# Changes to a nanobody against a Helicobacter beta-lactamase

The target was a beta-lactamase from Helicobacter.

Target sequence (possibly one domain of the protein): MCLCGFSSYFDMVKAALKNKNYQKAKEFHSKAESGMCGRKYYRLGLLYFKGDGVVQDRTRAFDYFLKAIKHGEIRAYHALGLIYQYGYERPQDIVRAKRCFEKGAEMGDFVAKIALERLLRSHSYRLRKAS

Starting nanobody sequence: EVQLVESGGGLVQAGGSLRLFCAASGFTLSNYYISWLRQAPGKRREWVALIYNETTIYYADSVKDRFTISRDNAKNTVSLQMNSLKPEDTAIYFCARADPFTSVQYDDDYDYWGQGTQVTVSS

Backbone model:
């Protein structure tokens, strides 16, 4: 359970960027990173992955998703799985993608279950398994 | 501009059927998860069904085998066929969009919401 005011800082970053106030966006981003719970790390991962109001940085997004998992945010397993599956700013790693989706599904995130099913049926996965 | 507009709600007797529509504009349906969620008076919003494509369709246990979600890419619409309706299905029904990269576990996973359509099931 996340008890922090997570959405408030995230919304403040987005609002500051829409108003071209980059100095405040940096300030709110720093505050969003301090005192974090898993939900805040997950939302920061999404922010950097999409480049929503910041320069896209999928390496940083990956690190935030790892922190999110460490702090109990199960949604980050699906995100990490996709990064491994498609190789966003890192080599594709189907084995690790499968492990991430399995863990997310075990913990009750049904989009991770969906992603696992699609991975197991994919031509790319079947080719790697056969070799 | 991204928009989702629900329609097809109304009053129906228990055991009856109703079909809801979610018209999408400003984006291509096939690139996103689309969920139906509902909120009964005094209750938290609950997830009902999800579609991404013809092989990626999921339902909440409470509506499984009674509701069918479908997508019409030509009309850029998602439908929810609701059969064997019960009074506990009474709620405002929303369609909502989620990026395939996100989860659909919580309300904050959806980036765009329709305004909702009321479904009332009388006994």
């Amino acid at each position: 359970m996340c008890l922090c005011g997570f959405s408030s800082y995230f919304d403040m970053v987005k609002a500051a960027l829409k108003n071209k106030n980059y100095q405040k966006a940096k300030e709110f981003h720093s505050k969003a990173e301090s005192g974090m719970c898993g939900r805040k790390y997950y939302r920061l991962g999404l922010l950097y992955f999409k480049g929503d109001g910041v320069v896209q940085d999928r390496t940083r997004a990956f690190d935030y998703f790892l922190k999110a998992i460490k702090h109990g945010e199960i949604r980050a397993y699906h995100a990490l799985g996709l990064i491994y599956q498609y190789g966003y700013e890192r080599p594709q790693d189907i084995v690790r993608a499968k492990r991430c989706f399995e863990k997310g599904a075990e913990m009750g995130d049904f989009v991770a279950k969906i992603a696992l099913e699609r991975l197991l049926r994919s031509h790319s996965y079947r080719l790697r398994k056969a070799s | 501009e991204v928009q989702l507009v629900e329609s097809g709600g109304g009053l129906v007797q228990a055991g009856g059927s109703l079909r809801l529509f979610c018209a999408a504009s400003g984006f291509t349906l096939s690139n996103y998860y689309i969920s139906w969620l509902r909120q009964a008076p005094g209750k938290r919003r609950e997830w009902v069904a999800l579609i991404y494509n013809e092989t990626t369709i999921y339902y909440a246990d409470s509506v499984k085998d009674r509701f069918t979600i479908s997508r019409d890419n030509a009309k850029n619409t998602v439908s929810l066929q609701m059969n064997s309706l019960k009074p506990e299905d009474t709620a405002i029904y929303f369609c909502a969009r989620a990026d395939p990269f996100t989860s659909v576990q919580y309300d904050d996973d959806y980036d765009y919401w329709g305004q909702g359509t009321q479904v009332t099931v009388s006994s």

All structures and all shifts in binding described here were predicted by computation, not measured.

## F101W and T102Y

Together, F101W and T102Y in the binder's CDR3 loop decreased predicted affinity relative to the starting design, which remained the incumbent. Binder Phe101 had lain in a hydrophobic pocket formed by target Leu46, Phe49, Phe65, Ala79, Leu82 and Ile83, while binder Thr102 rested against Leu46. The variant could not be placed reliably on the target. Larger rings at adjacent positions may have crowded the site, although neither change was tested alone.

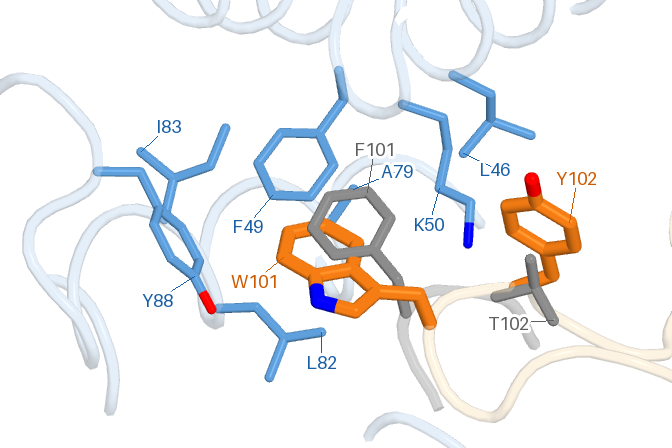
F101W and T102Y near target Leu46, Phe49, Ala79 and Leu82, with old side chains in gray, new ones in orange and target residues in blue. In every panel, a dashed line is a polar contact in that particular model; the description keeps to bonds found in a majority of the models.

## T102G and V104S

Predicted affinity decreased with the CDR3 changes T102G and V104S, and both were discarded. Binder Thr102 had contacted target Leu46, and binder Val104 had lain against target Phe110 and Val111. No dependable model of the new complex emerged. Glycine removed a side chain, and serine put a hydroxyl where valine had met a nonpolar surface, so lost hydrophobic contact was a plausible cause.

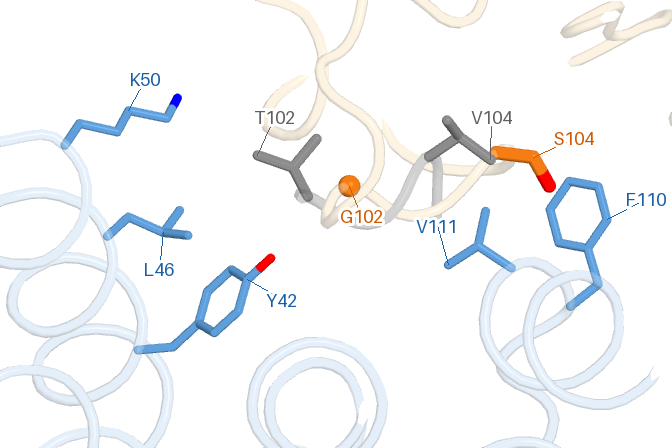
T102G and V104S, overlaid on the earlier complex, near target Leu46, Phe110 and Val111.

## S103V and D109W

The variant with S103V and D109W, both in CDR3, had lower predicted affinity and was set aside. Binder Ser103 had touched target Arg75 and hydrogen-bonded to the target's Asp109 and, through the backbone, to Tyr42. The binder's own Asp109 had formed a salt bridge with Arg75. The new contacts were uncertain, but valine lacks serine's hydroxyl and tryptophan lacks aspartate's charge, so either change could have weakened this polar network.

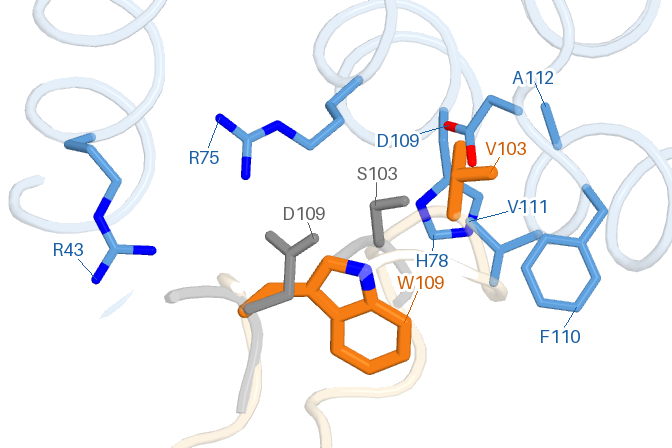
S103V and D109W, superposed on the earlier complex, with target Arg75, His78 and Asp109.

## F101I

F101I, in CDR3, increased predicted affinity, and this variant became the incumbent. Isoleucine kept the contacts with target Leu46, Phe49, Ala79 and Leu82 and the backbone hydrogen bond to target His78, but no longer reached Phe65 or Ile83. The neighbouring binder residue, Thr102, gained its own backbone hydrogen bond to His78. A smaller hydrophobic side chain may have let the loop settle more favorably, even though it touched less of the pocket.

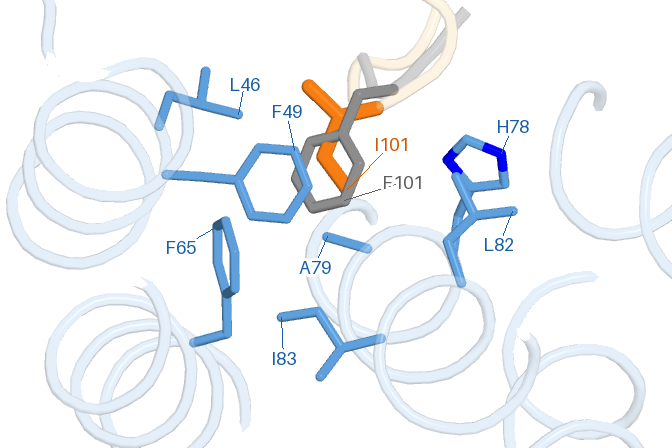
F101I among target Leu46, Phe49, Phe65, His78, Ala79, Leu82 and Ile83.

## Y58T

The framework change Y58T left predicted affinity about the same and was not adopted. Binder Tyr58 had leaned on target Phe110 and Ile114 and hydrogen-bonded to Glu117. Threonine only grazed the hydrophobic pair and lost the hydrogen bond, while binder Val104 picked up contact with Phe110. That gain may have offset the loss, or the tyrosine may have contributed less than its contacts suggested.

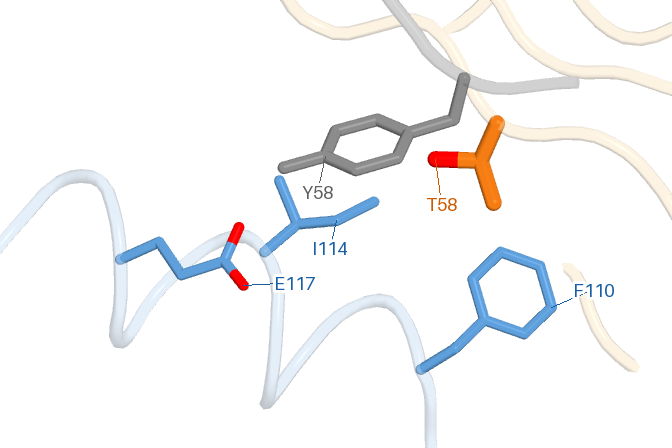
Y58T beside target Phe110, Ile114 and Glu117.

## Y33E and Y106G

Combining Y33E in CDR1 with Y106G in CDR3 decreased predicted affinity sharply, so the incumbent stood. Binder Tyr33 had rested on target Val111, and binder Tyr106 on target Arg75. The variant had no well-defined position on the target. A carboxylate beside valine may have been costly to desolvate, and glycine both removed a ring from Arg75 and could have loosened the loop.

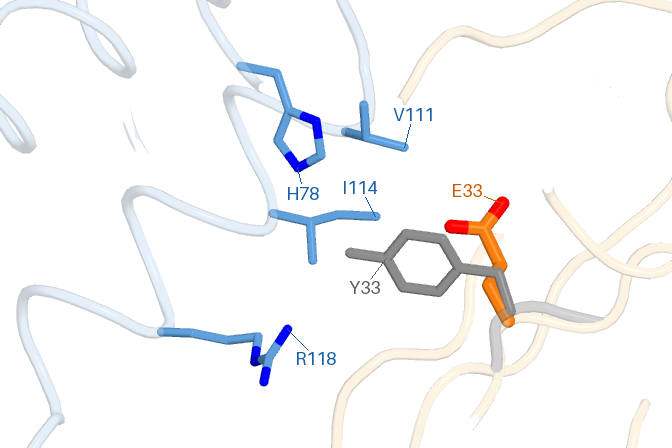
Y33E, overlaid on the earlier complex, near target His78, Val111, Ile114 and Arg118.

## D108Y

A large decrease in predicted affinity followed the single CDR3 change D108Y, which was dropped. Binder Asp108 had formed salt bridges with target Arg39 and Arg75. The tyrosine's contacts could not be established, but a neutral ring cannot balance the charge of clustered arginines. The result suggested that this position needed an acid, though added bulk may also have mattered.

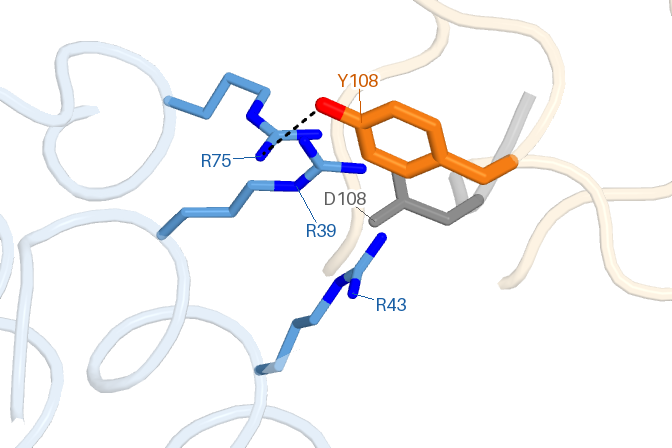
D108Y with target Arg39, Arg43 and Arg75.

## T56S and D108E

With T56S in CDR2 and D108E in CDR3, predicted affinity increased, and both changes joined F101I in the incumbent. Binder Thr56 had only brushed target Ile114 and Arg118, and serine brushed Arg118 alone. Binder Glu108 kept the salt bridges to target Arg39 and Arg75 and also reached Arg43. Glutamate's extra methylene offered the likelier explanation, but no variant separated the two changes. Elsewhere, binder Gln105 lost a hydrogen bond to the backbone of target Gly108.

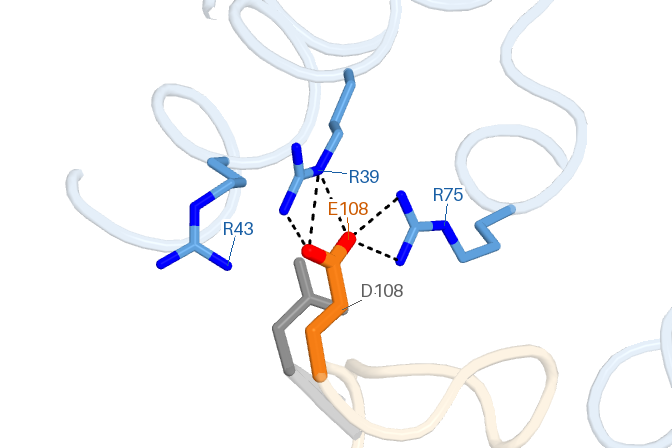
D108E with target Arg39, Arg43 and Arg75.

## Y106F and E108R

The CDR3 pair Y106F and E108R greatly decreased predicted affinity and was rejected. Binder Phe106 lay against target Arg75 as the tyrosine had. Binder Arg108 touched target Arg43, but the salt bridges were gone and its positive charge sat close to both Arg39 and Arg43. Repulsion was the probable cause, in keeping with the earlier loss of the acid. Other contacts also shifted: hydrogen bonding to target His78 passed from binder Thr102 to Tyr33 and Pro100, and binder Val104 came away from target Val111.

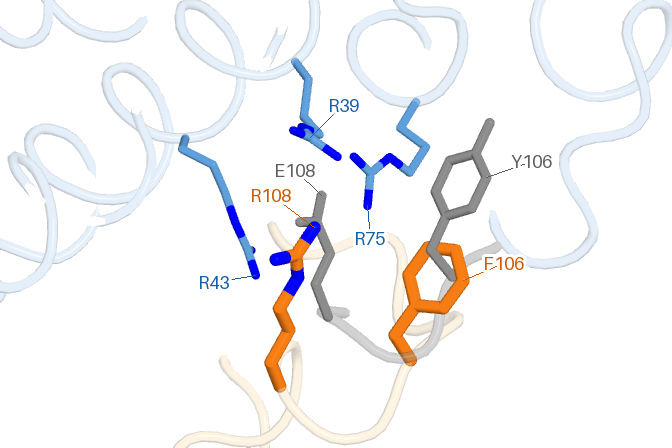
Y106F and E108R near target Arg39, Arg43 and Arg75.

## T102G and Q105F

Predicted affinity was essentially unchanged by T102G and Q105F in CDR3, and the incumbent was retained. Binder Gly102 lost threonine's contact with target Leu46 but preserved the backbone hydrogen bond to His78. Binder Gln105 had skimmed target Ile74, Gly108 and Asp109, whereas phenylalanine pressed against these and Arg75. The effects may have cancelled, or both may have been small. Tolerance of glycine here hinted that V104S had caused the earlier decrease alongside T102G, although the surrounding sequence differed.

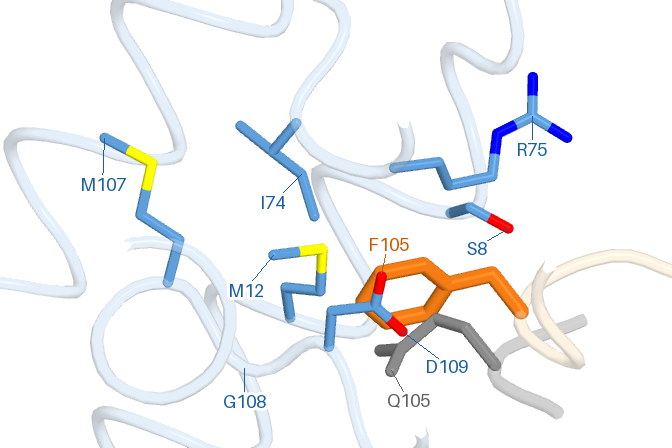
Q105F near target Ile74, Arg75, Gly108 and Asp109.

## Y33G

Y33G, in CDR1, made no appreciable difference to predicted affinity and was not carried forward. In the incumbent, binder Tyr33 had only glancing contact with target His78 and Val111, and glycine made no lasting contact. Binder Tyr52 also left target Arg118, and binder Thr102 lost its hydrogen bond to His78. Since the ring seemed dispensable, the steep decrease with Y33E and Y106G more likely arose from the added charge, the loss of Tyr106, or both.

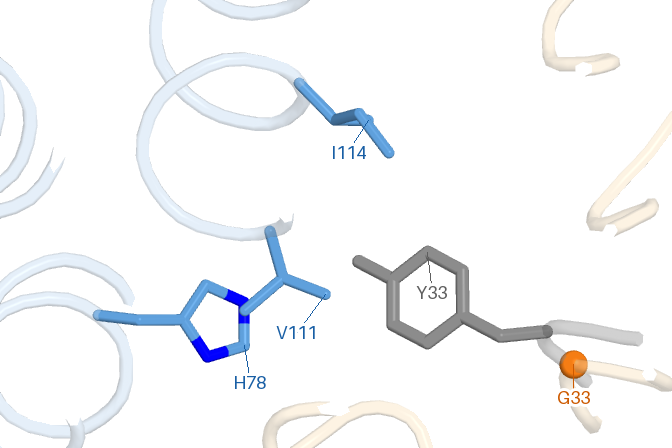
Y33G beside target His78, Val111 and Ile114.

## Y33F and T102S

Pairing Y33F in CDR1 with T102S in CDR3 increased predicted affinity and gave a new incumbent. Binder Phe33 settled against target Val111, which the tyrosine had only grazed. Binder Ser102 gave up contact with target Leu46 but kept the backbone hydrogen bond to His78. A ring without a hydroxyl may have suited the valine surface better, or serine may have eased the loop's fit, and the credit could not be divided.

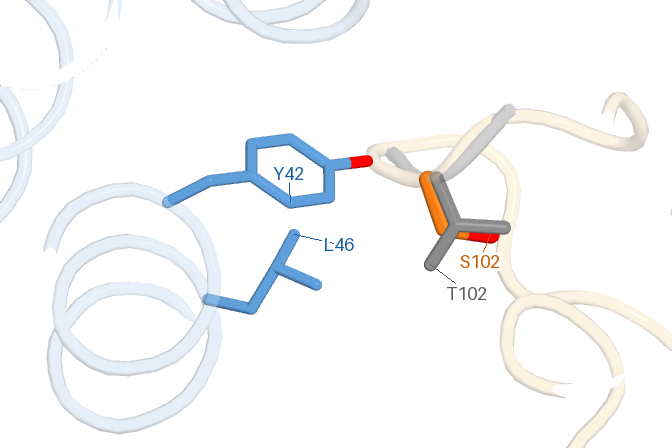
T102S near target Tyr42 and Leu46.

## V104P

On its own, V104P in CDR3 decreased predicted affinity steeply, and valine stayed. Proline still contacted target Val111, as valine had, although binder Ile101 lost a contact with target Lys50. These differences hardly explained so large an effect. Proline restricts the backbone and lacks an amide hydrogen, so it may have strained the loop.

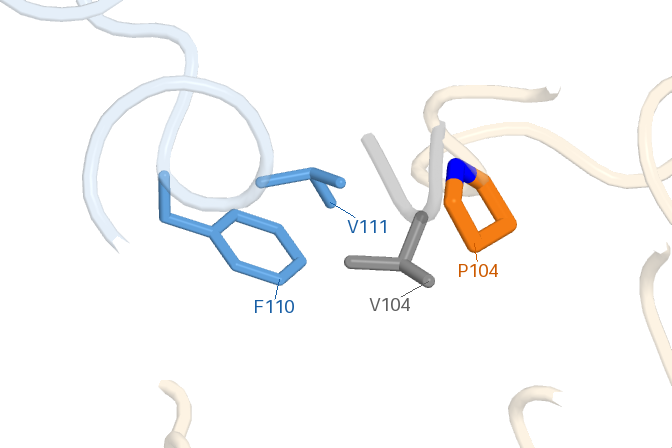
V104P beside target Phe110 and Val111.

## P100V and Q105D

The CDR3 changes P100V and Q105D brought a large decrease in predicted affinity, leaving the incumbent in place. Binder Pro100 had lightly touched target His78 and Leu82, and binder Gln105 had skimmed target Ile74, Arg75, Gly108 and Asp109. The variant yielded no trustworthy bound structure, and such faint contacts offered little explanation. Proline may have held the loop in shape, or the new aspartate may have been repelled by the target's Asp109.

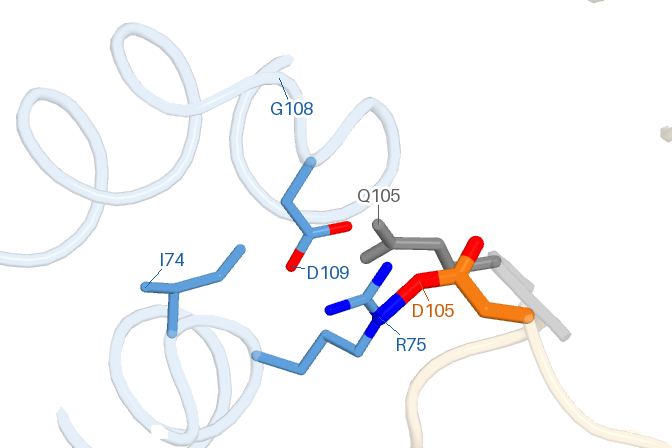
Q105D near target Ile74, Arg75, Gly108 and Asp109.

## F33L and P100W

Predicted affinity decreased when F33L in CDR1 accompanied P100W in CDR3, and neither was kept. Binder Trp100 reached well beyond the proline, lying against target Leu82, Tyr86 and Tyr88. However, binder Leu33 did not maintain phenylalanine's contact with target Val111, and binder Ile101 lost contact with target Leu46 and Lys50. The tryptophan may have gained its new surface by drawing its neighbour partly out of the pocket.

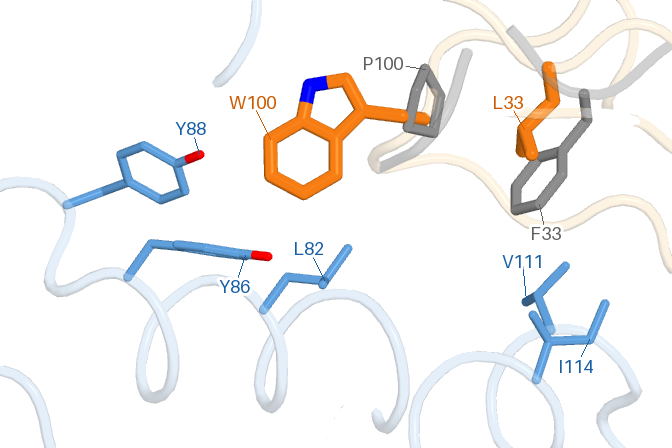
F33L and P100W with target Leu82, Tyr86, Tyr88 and Val111.

## V104I and Y106W

Enlarging two CDR3 side chains through V104I and Y106W strongly decreased predicted affinity, and the incumbent held. Binder Ile104 still met target Val111, and binder Trp106 still lay on target Arg75, so the contacts did not account for the result. One or both positions may have had little room for extra bulk.

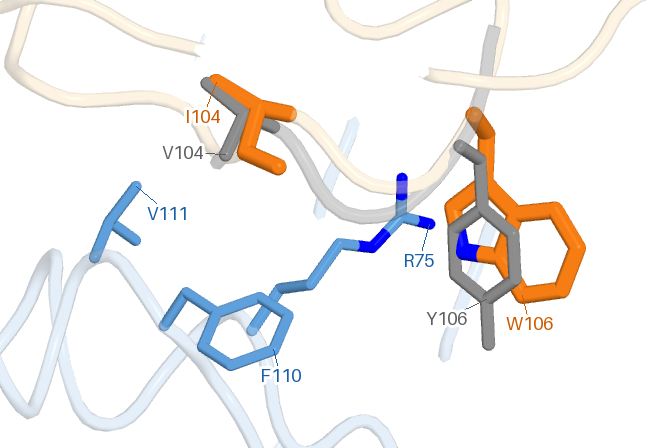
V104I and Y106W with target Arg75, Phe110 and Val111.

## Y33F, T56S, F101I, T102S and D108E together

The best design carried Y33F, T56S, F101I, T102S and D108E. Its predicted affinity was far higher than that of the starting nanobody, and its interface was modelled with confidence.

Final nanobody sequence: EVQLVESGGGLVQAGGSLRLFCAASGFTLSNYFISWLRQAPGKRREWVALIYNETSIYYADSVKDRFTISRDNAKNTVSLQMNSLKPEDTAIYFCARADPISSVQYDEDYDYWGQGTQVTVSS

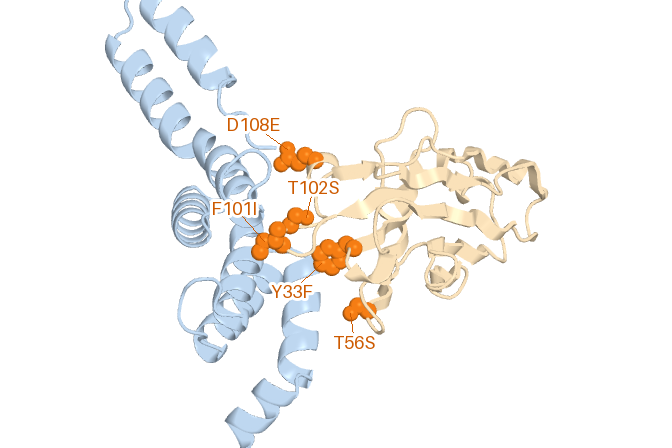
The whole final complex, with the target in pale blue, the binder in pale orange and side chains that differ from the start as orange spheres.

## What the predictions favored against this target

CDR3 carried most of the modelled interface. At binder position 101, the predictions favored a compact hydrophobic side chain, isoleucine over phenylalanine, against target Leu46, Phe49, Lys50, Ala79 and Leu82. At binder position 108 they favored an acid facing the target's arginines. In the final model, Glu108 paired with Arg39 and Arg75, though no longer with Arg43. Binder Ser103, Tyr106 and Asp109 also gathered around Arg75, while binder Val104 and Phe33 covered target Val111. Every variant that altered Pro100, Ser103, Val104, Tyr106 or Asp109 of the binder lost predicted affinity, although only V104P was tested alone.

Binder position 102 accepted small residues that preserved its backbone hydrogen bond to target His78. Outside CDR3, binder Trp47, Tyr52 and Tyr58 met the target helix running from Phe110 to Arg118, yet the tyrosine at position 58, like that at 33, could be trimmed at little predicted cost.

The predictions argued against replacing the acid at binder position 108 with an aromatic or positive residue, and against proline at 104. Less certainly, because the changes came in pairs, they disfavored added bulk at positions 100 to 104 and 106. The gains in predicted affinity all came from modest changes that kept a residue's general character and adjusted its size or reach.